Side-chain changes in a minibinder against a Nocardia DUF3558 protein

This site on the DUF3558 domain-containing protein from Nocardia mixes aromatic and aliphatic side chains with charged ones, spread over strands, loops and a helix. A binder has to cover the greasy parts while compensating any polar groups it takes out of water.

Target sequence: MPDDVITKIGFDPSTRKRGSDMIAEYSFLTCDFWNSNDETLQLDSGNISLDEDKQKYAGKFQSLSINGRDAIQVPQKTEADECAIDMRTKSGYFGVDIIVHTQGQLAGLKPCDHIVEAATALEPTIGKDN

Starting minibinder, 87 residues: RRLSEDEAKELYEKYSDFFSELFEEADLTTKEGAREFYEKFKNKVKEEEGLSDEQALQLFGVGLRYLLIAPDGLTMSQAKIVVRALQ

Folding the sequences together gives this model.
Amino acid sequence: MPDDVITKIGFDPSTRKRGSDMIAEYSFLTCDFWNSNDETLQLDSGNISLDEDKQKYAGKFQSLSINGRDAIQVPQKTEADECAIDMRTKSGYFGVDIIVHTQGQLAGLKPCDHIVEAATALEPTIGKDN
Amino acid sequence: RRLSEDEAKELYEKYSDFFSELFEEADLTTKEGAREFYEKFKNKVKEEEGLSDEQALQLFGVGLRYLLIAPDGLTMSQAKIVVRALQ
């Protein structure tokens, strides 16, 4: 993920933490970033389809398009201070999660406020054929 | 040898209730709890089915995938803790 895209969406490229690549019949890649507003950006790429993701979050997601790519927005995906956009790929989905921690919460930051802008900036990195 | 996708899914179905029970009891906020979750599952299937470590990991992965798609199942954050604990 290019450093300039990470900086553009408000996160610090120098805080990059790459996650696990593979387990048996399920594979995913993760990459985490942090910023001085006490937020985490989590990027996930795996082999769970967007249709399966929609089933998991039935009744809790909103459909949208990011640069023409089919996606869903899921507020409070796992935590009260988390918001996600999951974008369809050929093998699964590419997830963009923003998590607001204690200091960001105290400063009034909301995880869904800028998630569309983040997803829009990141979508080109998936690849048009993906 | 590795199990085929169909072999792993069929064998997982035999252990799905056991896997779910272990998930419900696991402390997935720590690497130690995640490792214990895996070890209990692995030991059960190795003892009863004679699986290799690789094959037991295959079955565990099938279970994780089902939990990731289940509404009341595994979060992505929990999945990362589990996978990292097995590294």
């Amino acid at each position: 993920m290019p450093d300039d895209v990470i900086t553009k969406i408000g996160f610090d490229p120098s805080t990059r933490k790459r996650g696990s690549d593979m387990i048996a019949e399920y594979s995913f890649l993760t990459c985490d970033f942090w910023n001085s507003n006490d937020e985490t950006l989590q990027l996930d790429s795996g082999n769970i389809s967007l249709d399966e993701d929609k089933q998991k979050y039935a009744g809790k997601f909103q459909s949208l398009s990011i640069n023409g790519r089919d996606a869903i927005q899921v507020p409070q995906k796992t935590e009260a201070d988390e918001c996600a956009i999951d974008m369809r790929t050929k093998s699964g989905y590419f997830g963009v999660d923003i998590i607001v921690h204690t200091q960001g919460q105290l400063a009034g930051l909301k995880p869904c406020d800028h998630i569309v802008e983040a997803a829009t900036a990141l979508e080109p990195t998936i690849g048009k054929d993906n | 040898r590795r199990l085929s996708e169909d072999e792993a899914k069929e064998l997982y179905e035999k252990y799905s209730d056991f896997f779910s029970e272990l998930f419900e009891e696991a402390d997935l906020t720590t690497k130690e709890g995640a490792r214990e979750f895996y070890e209990k599952f692995k030991n059960k299937v190795k003892e009863e089915e004679g699986l290799s470590d690789e094959q037991a990991l295959q079955l565990f992965g099938v279970g994780l995938r089902y939990l990731l798609i289940a509404p009341d199942g595994l979060t992505m954050s929990q999945a990362k803790i589990v996978v990292r604990a097995l590294q």

All structures and outcomes here were computed, and none was measured. Each mutant was made from the best design so far, called the working design, and compared with it. Residues belong to the binder unless marked as the target's.

The first mutant was L3A+G61I+A79L, in a loop, helix 3 and helix 4 respectively. The starting design had no reliable placement on the target, so its residues had no assignable contacts. The calculation disfavored the mutant. Its placement was also uncertain, leaving no structural explanation.

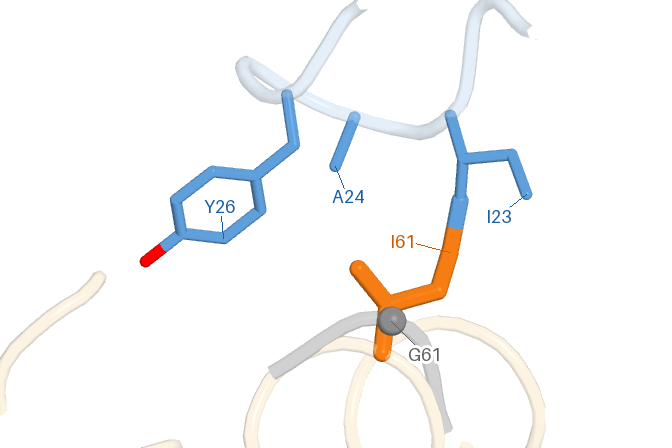
G61I, with the old residue in gray, the new in orange, and target I23, A24 and Y26 in blue. Only one of the repeated predictions is pictured each time, with dashes for its possible hydrogen bonds; a bond that most other predictions lack is treated as absent in the text.

I69L moved the branch point of a hydrophobic side chain in helix 3. It was disfavored, with no dependable pose to show why.

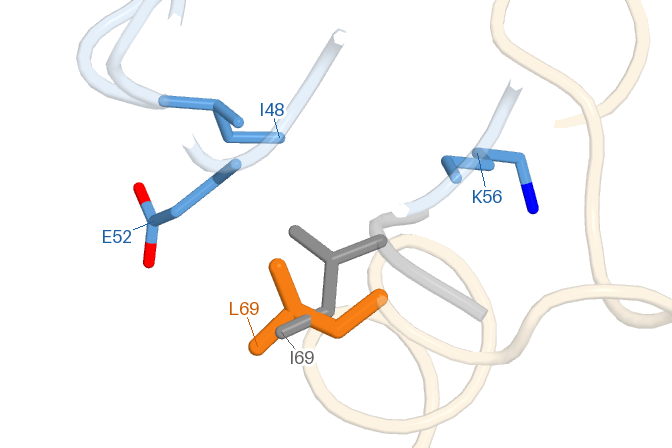
I69L with target I48, E52 and K56.

I69E+G73N put an acid at the same position and replaced a flexible loop glycine with an amide. The pair was disfavored, and the binding mode stayed unresolved.

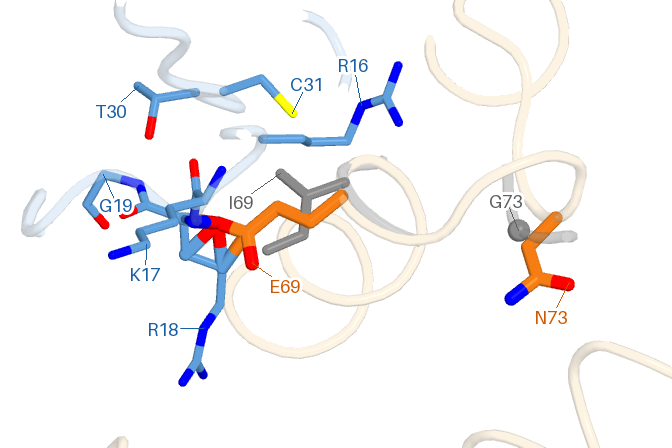
I69E+G73N with target R16, K17, R18 and T30, the old binder overlaid on the new pose.

I69R+K80M added a positive charge to helix 3 and removed one from helix 4. The calculation disfavored it, again without interpretable contacts.

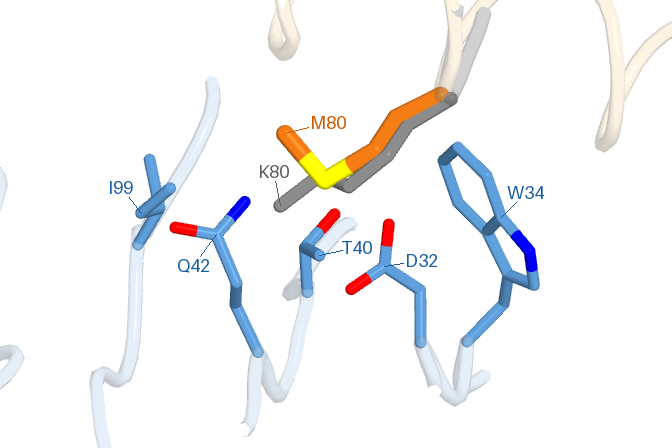
K80M with target D32, W34 and Q42, the old binder overlaid on the new pose.

P71V+R84Q replaced a rigid loop proline and neutralized an arginine in helix 4. This mutant was disfavored and could not be placed reliably.

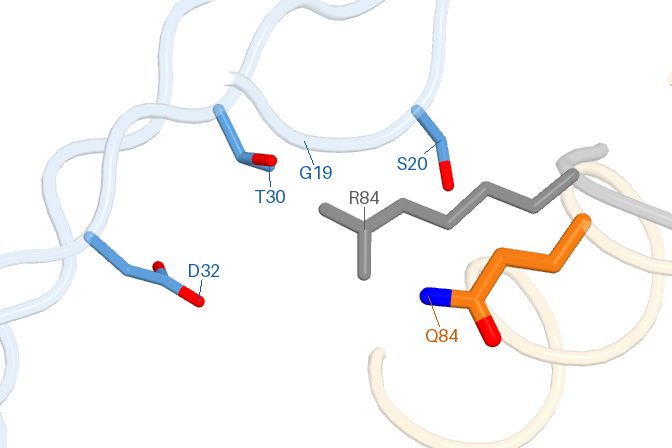
R84Q with target G19, S20, T30 and D32.

L57V+V83I shortened one aliphatic side chain in helix 3 and lengthened another in helix 4. The calculation was essentially indifferent. No clear pose emerged, and the starting sequence remained the working design.

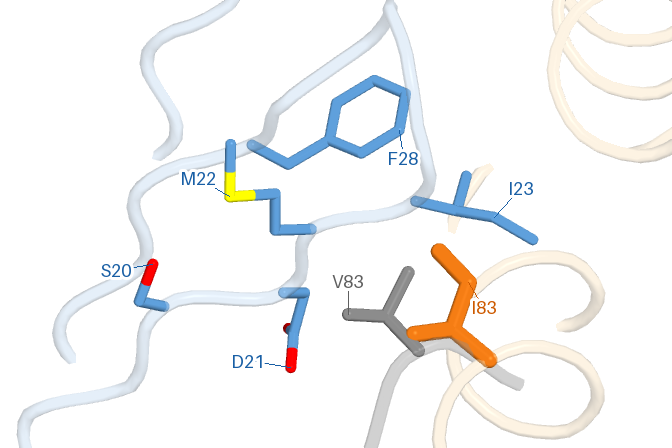
V83I with target S20, M22, I23 and F28.

K80H+V83H replaced a lysine and a valine, one turn apart in helix 4, with histidines. It was favored and became the working design, now with a well-defined pose. H80 hydrogen-bonded to target D32 and D44 and lay against target T30, Q42 and L43. H83 nestled among target G19, I23, Y26, F28 and T30, hydrogen-bonding to that tyrosine and to the backbone of target S20 and F28. Its own backbone also paired with that of target S20. Histidine offers a flat ring that can donate and accept hydrogen bonds, which plausibly suited these partly polar strands, though neither change was tested alone.

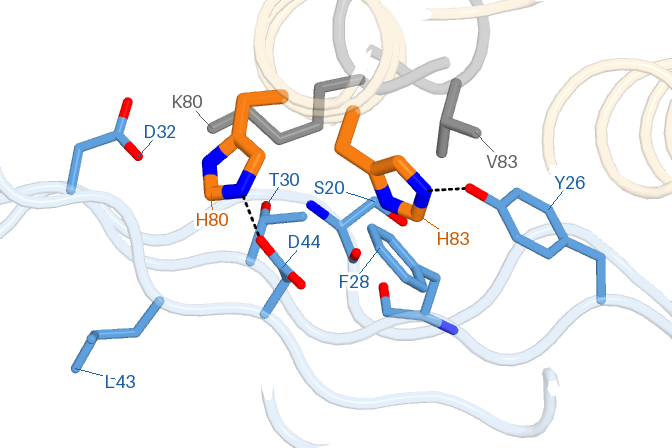
K80H+V83H with target S20, Y26, F28, T30, D32 and D44.

R65N shortened a helix 3 arginine that formed a salt bridge with target E52, hydrogen-bonded to the backbone of target N47 and rested on target Y26 and I48. It was strongly disfavored. The pose became uncertain, probably because asparagine had neither the reach nor the charge to maintain those links.

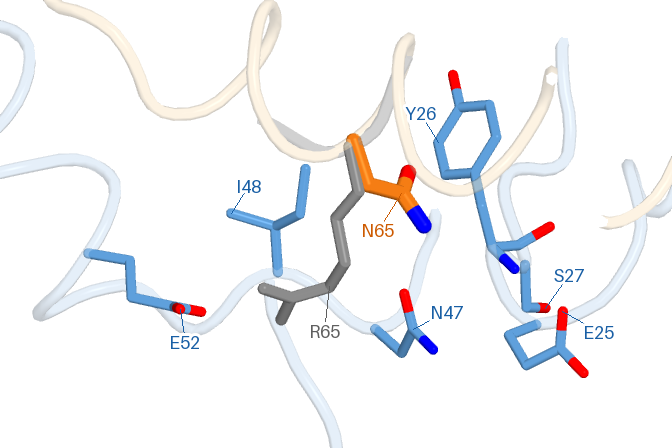
R65N overlaid on the earlier pose, with target Y26, N47, I48 and E52.

H83N put a small amide in place of the ring lying between target I23, Y26 and F28. The calculation favored it, and it was carried forward. N83 kept the bonds to the backbone of target S20 and F28 and added one to target T30, while L68 gained contact with target F28. Hydrogen bonding may have mattered more than ring packing in this setting.

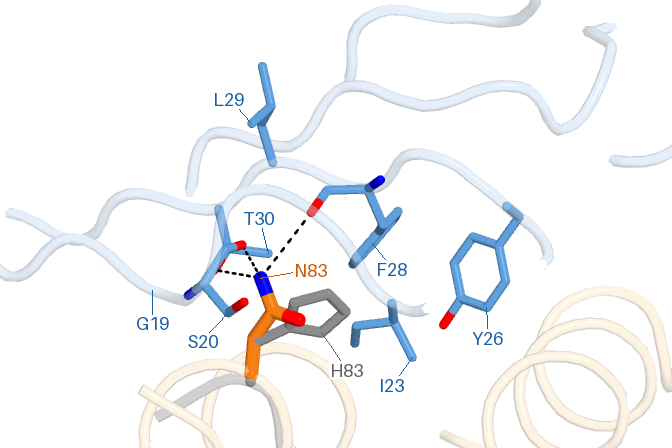
H83N with target S20, Y26, F28 and T30.

L67Q changed a helix 3 leucine whose only target contact was a hydrogen bond from its backbone to target K56. The mutant was heavily disfavored and lost its defined placement. That bond does not explain the result, since glutamine has the same backbone; the leucine may instead have supported the binder's fold.

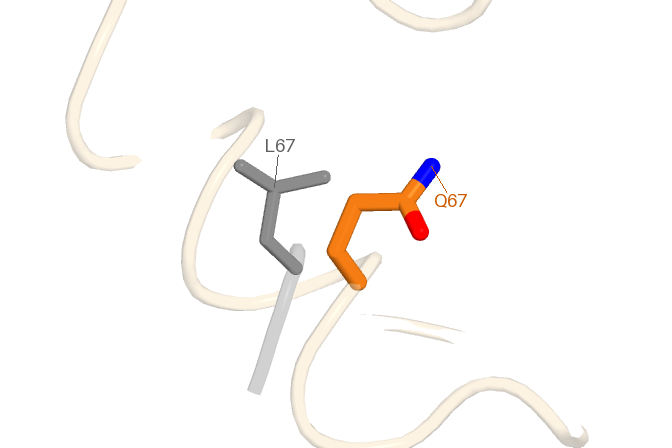
L67Q, with no target residue near enough to draw.

L68Y+I69E altered two neighbors in helix 3. L68 touched target Y26, F28 and I48, with its backbone bonded to target K56, and I69 touched target I48 and E52. The calculation strongly disfavored the pair, and no trustworthy pose remained. Tyrosine may have crowded the hydrophobic patch, or glutamate may have been repelled by target E52.

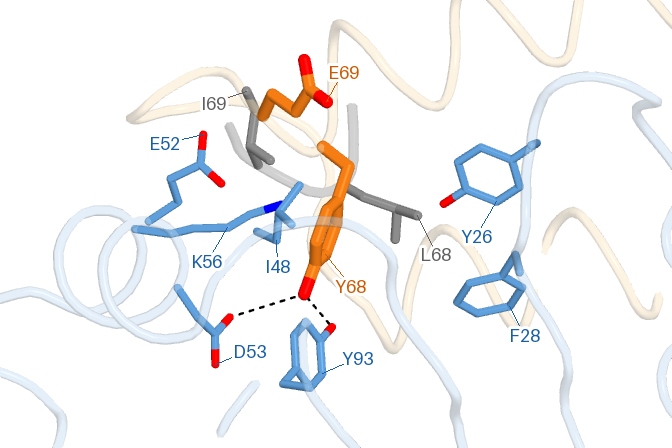
L68Y+I69E with target Y26, F28, I48, E52 and K56.

V62E replaced a helix 3 valine that leaned on target E25. It was disfavored. E62 touched and hydrogen-bonded to target Y26, but N83 lost its packing against target T30. The new bond perhaps failed to repay the cost of bringing an acid near target E25.

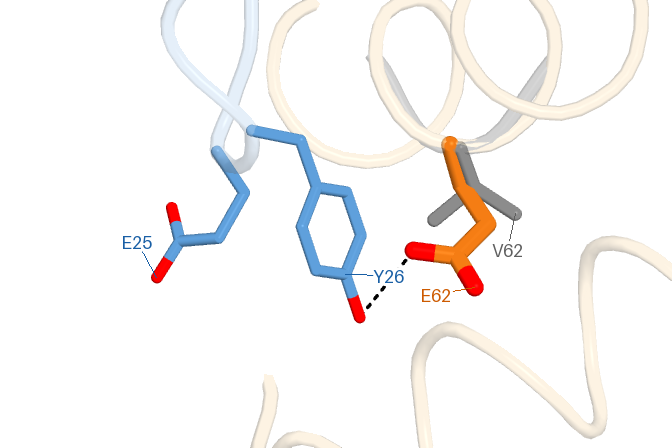
V62E with target E25 and Y26.

M76A+H80K changed two helix 4 residues: the methionine covered target F28 and D44, and the histidine linked target D32 and D44. This was disfavored by a wide margin. K80 made a salt bridge to target D32 and a hydrogen bond to target Q42, and A76 still touched target F28, but neither reached target D44. N83 also lost its backbone pairing with target S20 and its hold on target T30. The new charge pair apparently could not replace the wider network.

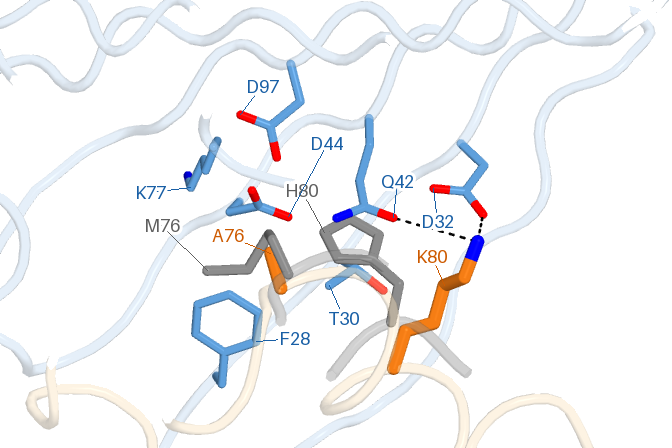
M76A+H80K with target F28, D32, Q42 and D44.

T75E+M76N replaced a loop threonine touching target T78 and the methionine over target F28 and D44. The calculation favored the pair, and both joined the working design. E75 hydrogen-bonded to target Y57 and lay against target K77. N76 retained the methionine's contacts and added hydrogen bonds to target D44 and Y93. Together these polar matches probably outweighed the loss of backbone bonds from L67 and A70 to target K56.

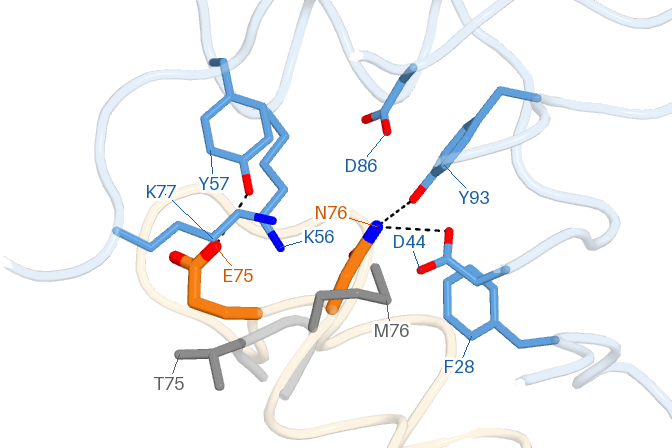
T75E+M76N with target F28, D44, Y57, K77 and Y93.

K31E reversed a charge in helix 2, at a position with no persistent target contact. The result was roughly neutral, and the change was not kept. The glutamate likewise found no steady partner.

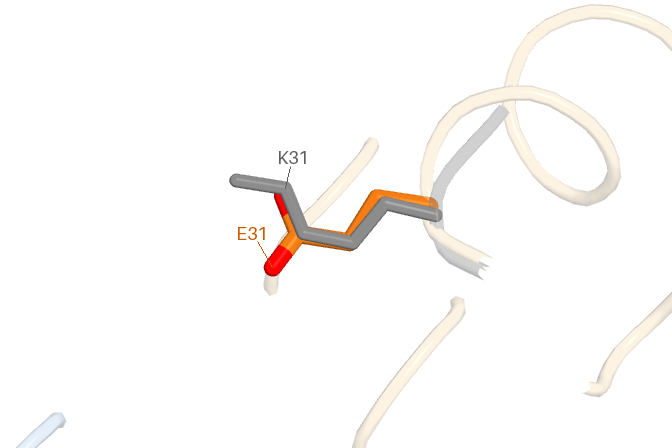
K31E, with no target residue within drawing range.

R65Q+N83A replaced the arginine engaging target N47, I48 and E52 and the asparagine then bonded to target S20, Y26, F28 and T30. It was sharply disfavored, and the pose became unreliable. Losing a salt bridge on one helix and side-chain hydrogen bonds on another was the likely cause, in unknown proportions.

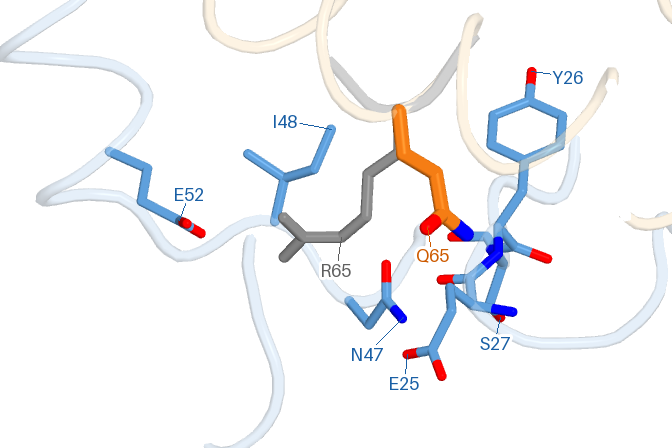
R65Q overlaid on the earlier pose, with target Y26, N47, I48 and E52.

L57I+L68E changed the leucine resting on target M22 and the one covering target Y26, F28 and I48. The calculation strongly disfavored it and gave no dependable placement. Burying a carboxylate on that hydrophobic patch would be expected to cost binding, although L57I may have contributed.

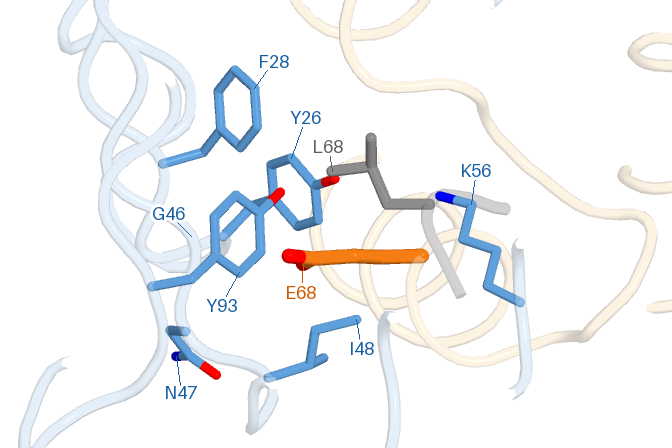
L68E with target Y26, F28, I48 and K56.

K31E+L74M+N83H combined the helix 2 charge reversal, a swap at a loop residue whose backbone bonded to target K56, and a return to histidine where N83 bonded to target S20, Y26, F28 and T30. It was favored and became the working design. M74 kept the backbone bond. H83 still bonded to target S20 and Y26, and traded the other two bonds for packing against target M22, Y26 and F28, while R65 regained contact with target Y26. Broader packing may have helped, but asparagine had earlier been preferred in a direct comparison, so the gain cannot be assigned to histidine alone.

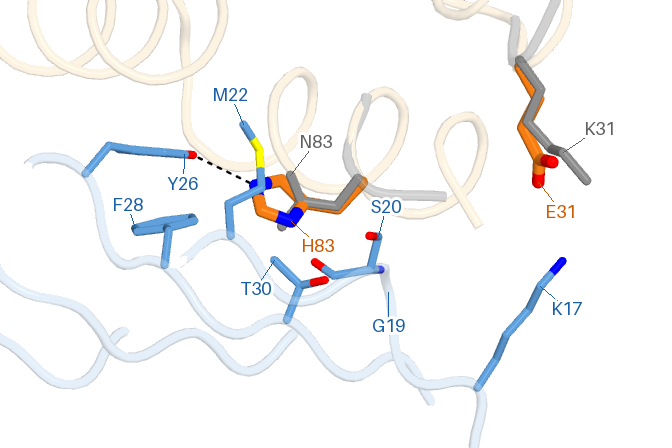
N83H and K31E, with target G19, S20, M22, Y26, F28 and T30.

The best design overall carried K31E+L74M+T75E+M76N+K80H+V83H. The calculation favored it greatly over the start, and its predicted interface was well defined.

Final sequence: RRLSEDEAKELYEKYSDFFSELFEEADLTTEEGAREFYEKFKNKVKEEEGLSDEQALQLFGVGLRYLLIAPDGMENSQAHIVHRALQ

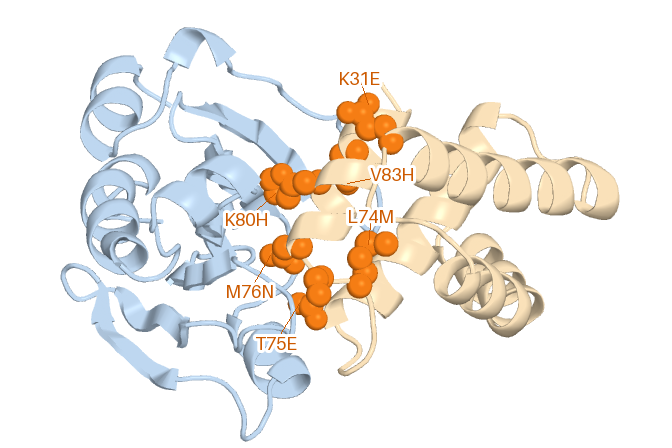
The final complex, with the target pale blue, the binder pale orange and side chains that differ from the start as orange spheres.

The predictions favor a binder that meets this target with two kinds of surface. On helix 3, they favor aliphatic side chains at 68 and 69 over target Y26 and I48, beside a long, positive R65 reaching target E52, with leucine retained at 67. On helix 4, they favor compact hydrogen-bonding groups: asparagine at 76 for target D44 and Y93, histidine at 80 between target D32 and D44, and histidine or asparagine at 83 for the backbone around target S20. The loop glutamate at 75 extends this polar surface to target Y57. The changes to avoid are shortening R65, making 67 polar and placing an acid at 62 near target E25. On the weaker evidence of combined changes, the predictions also argue against tyrosine at 68, acids at 68 or 69, and lysine at 80, even where it forms a salt bridge.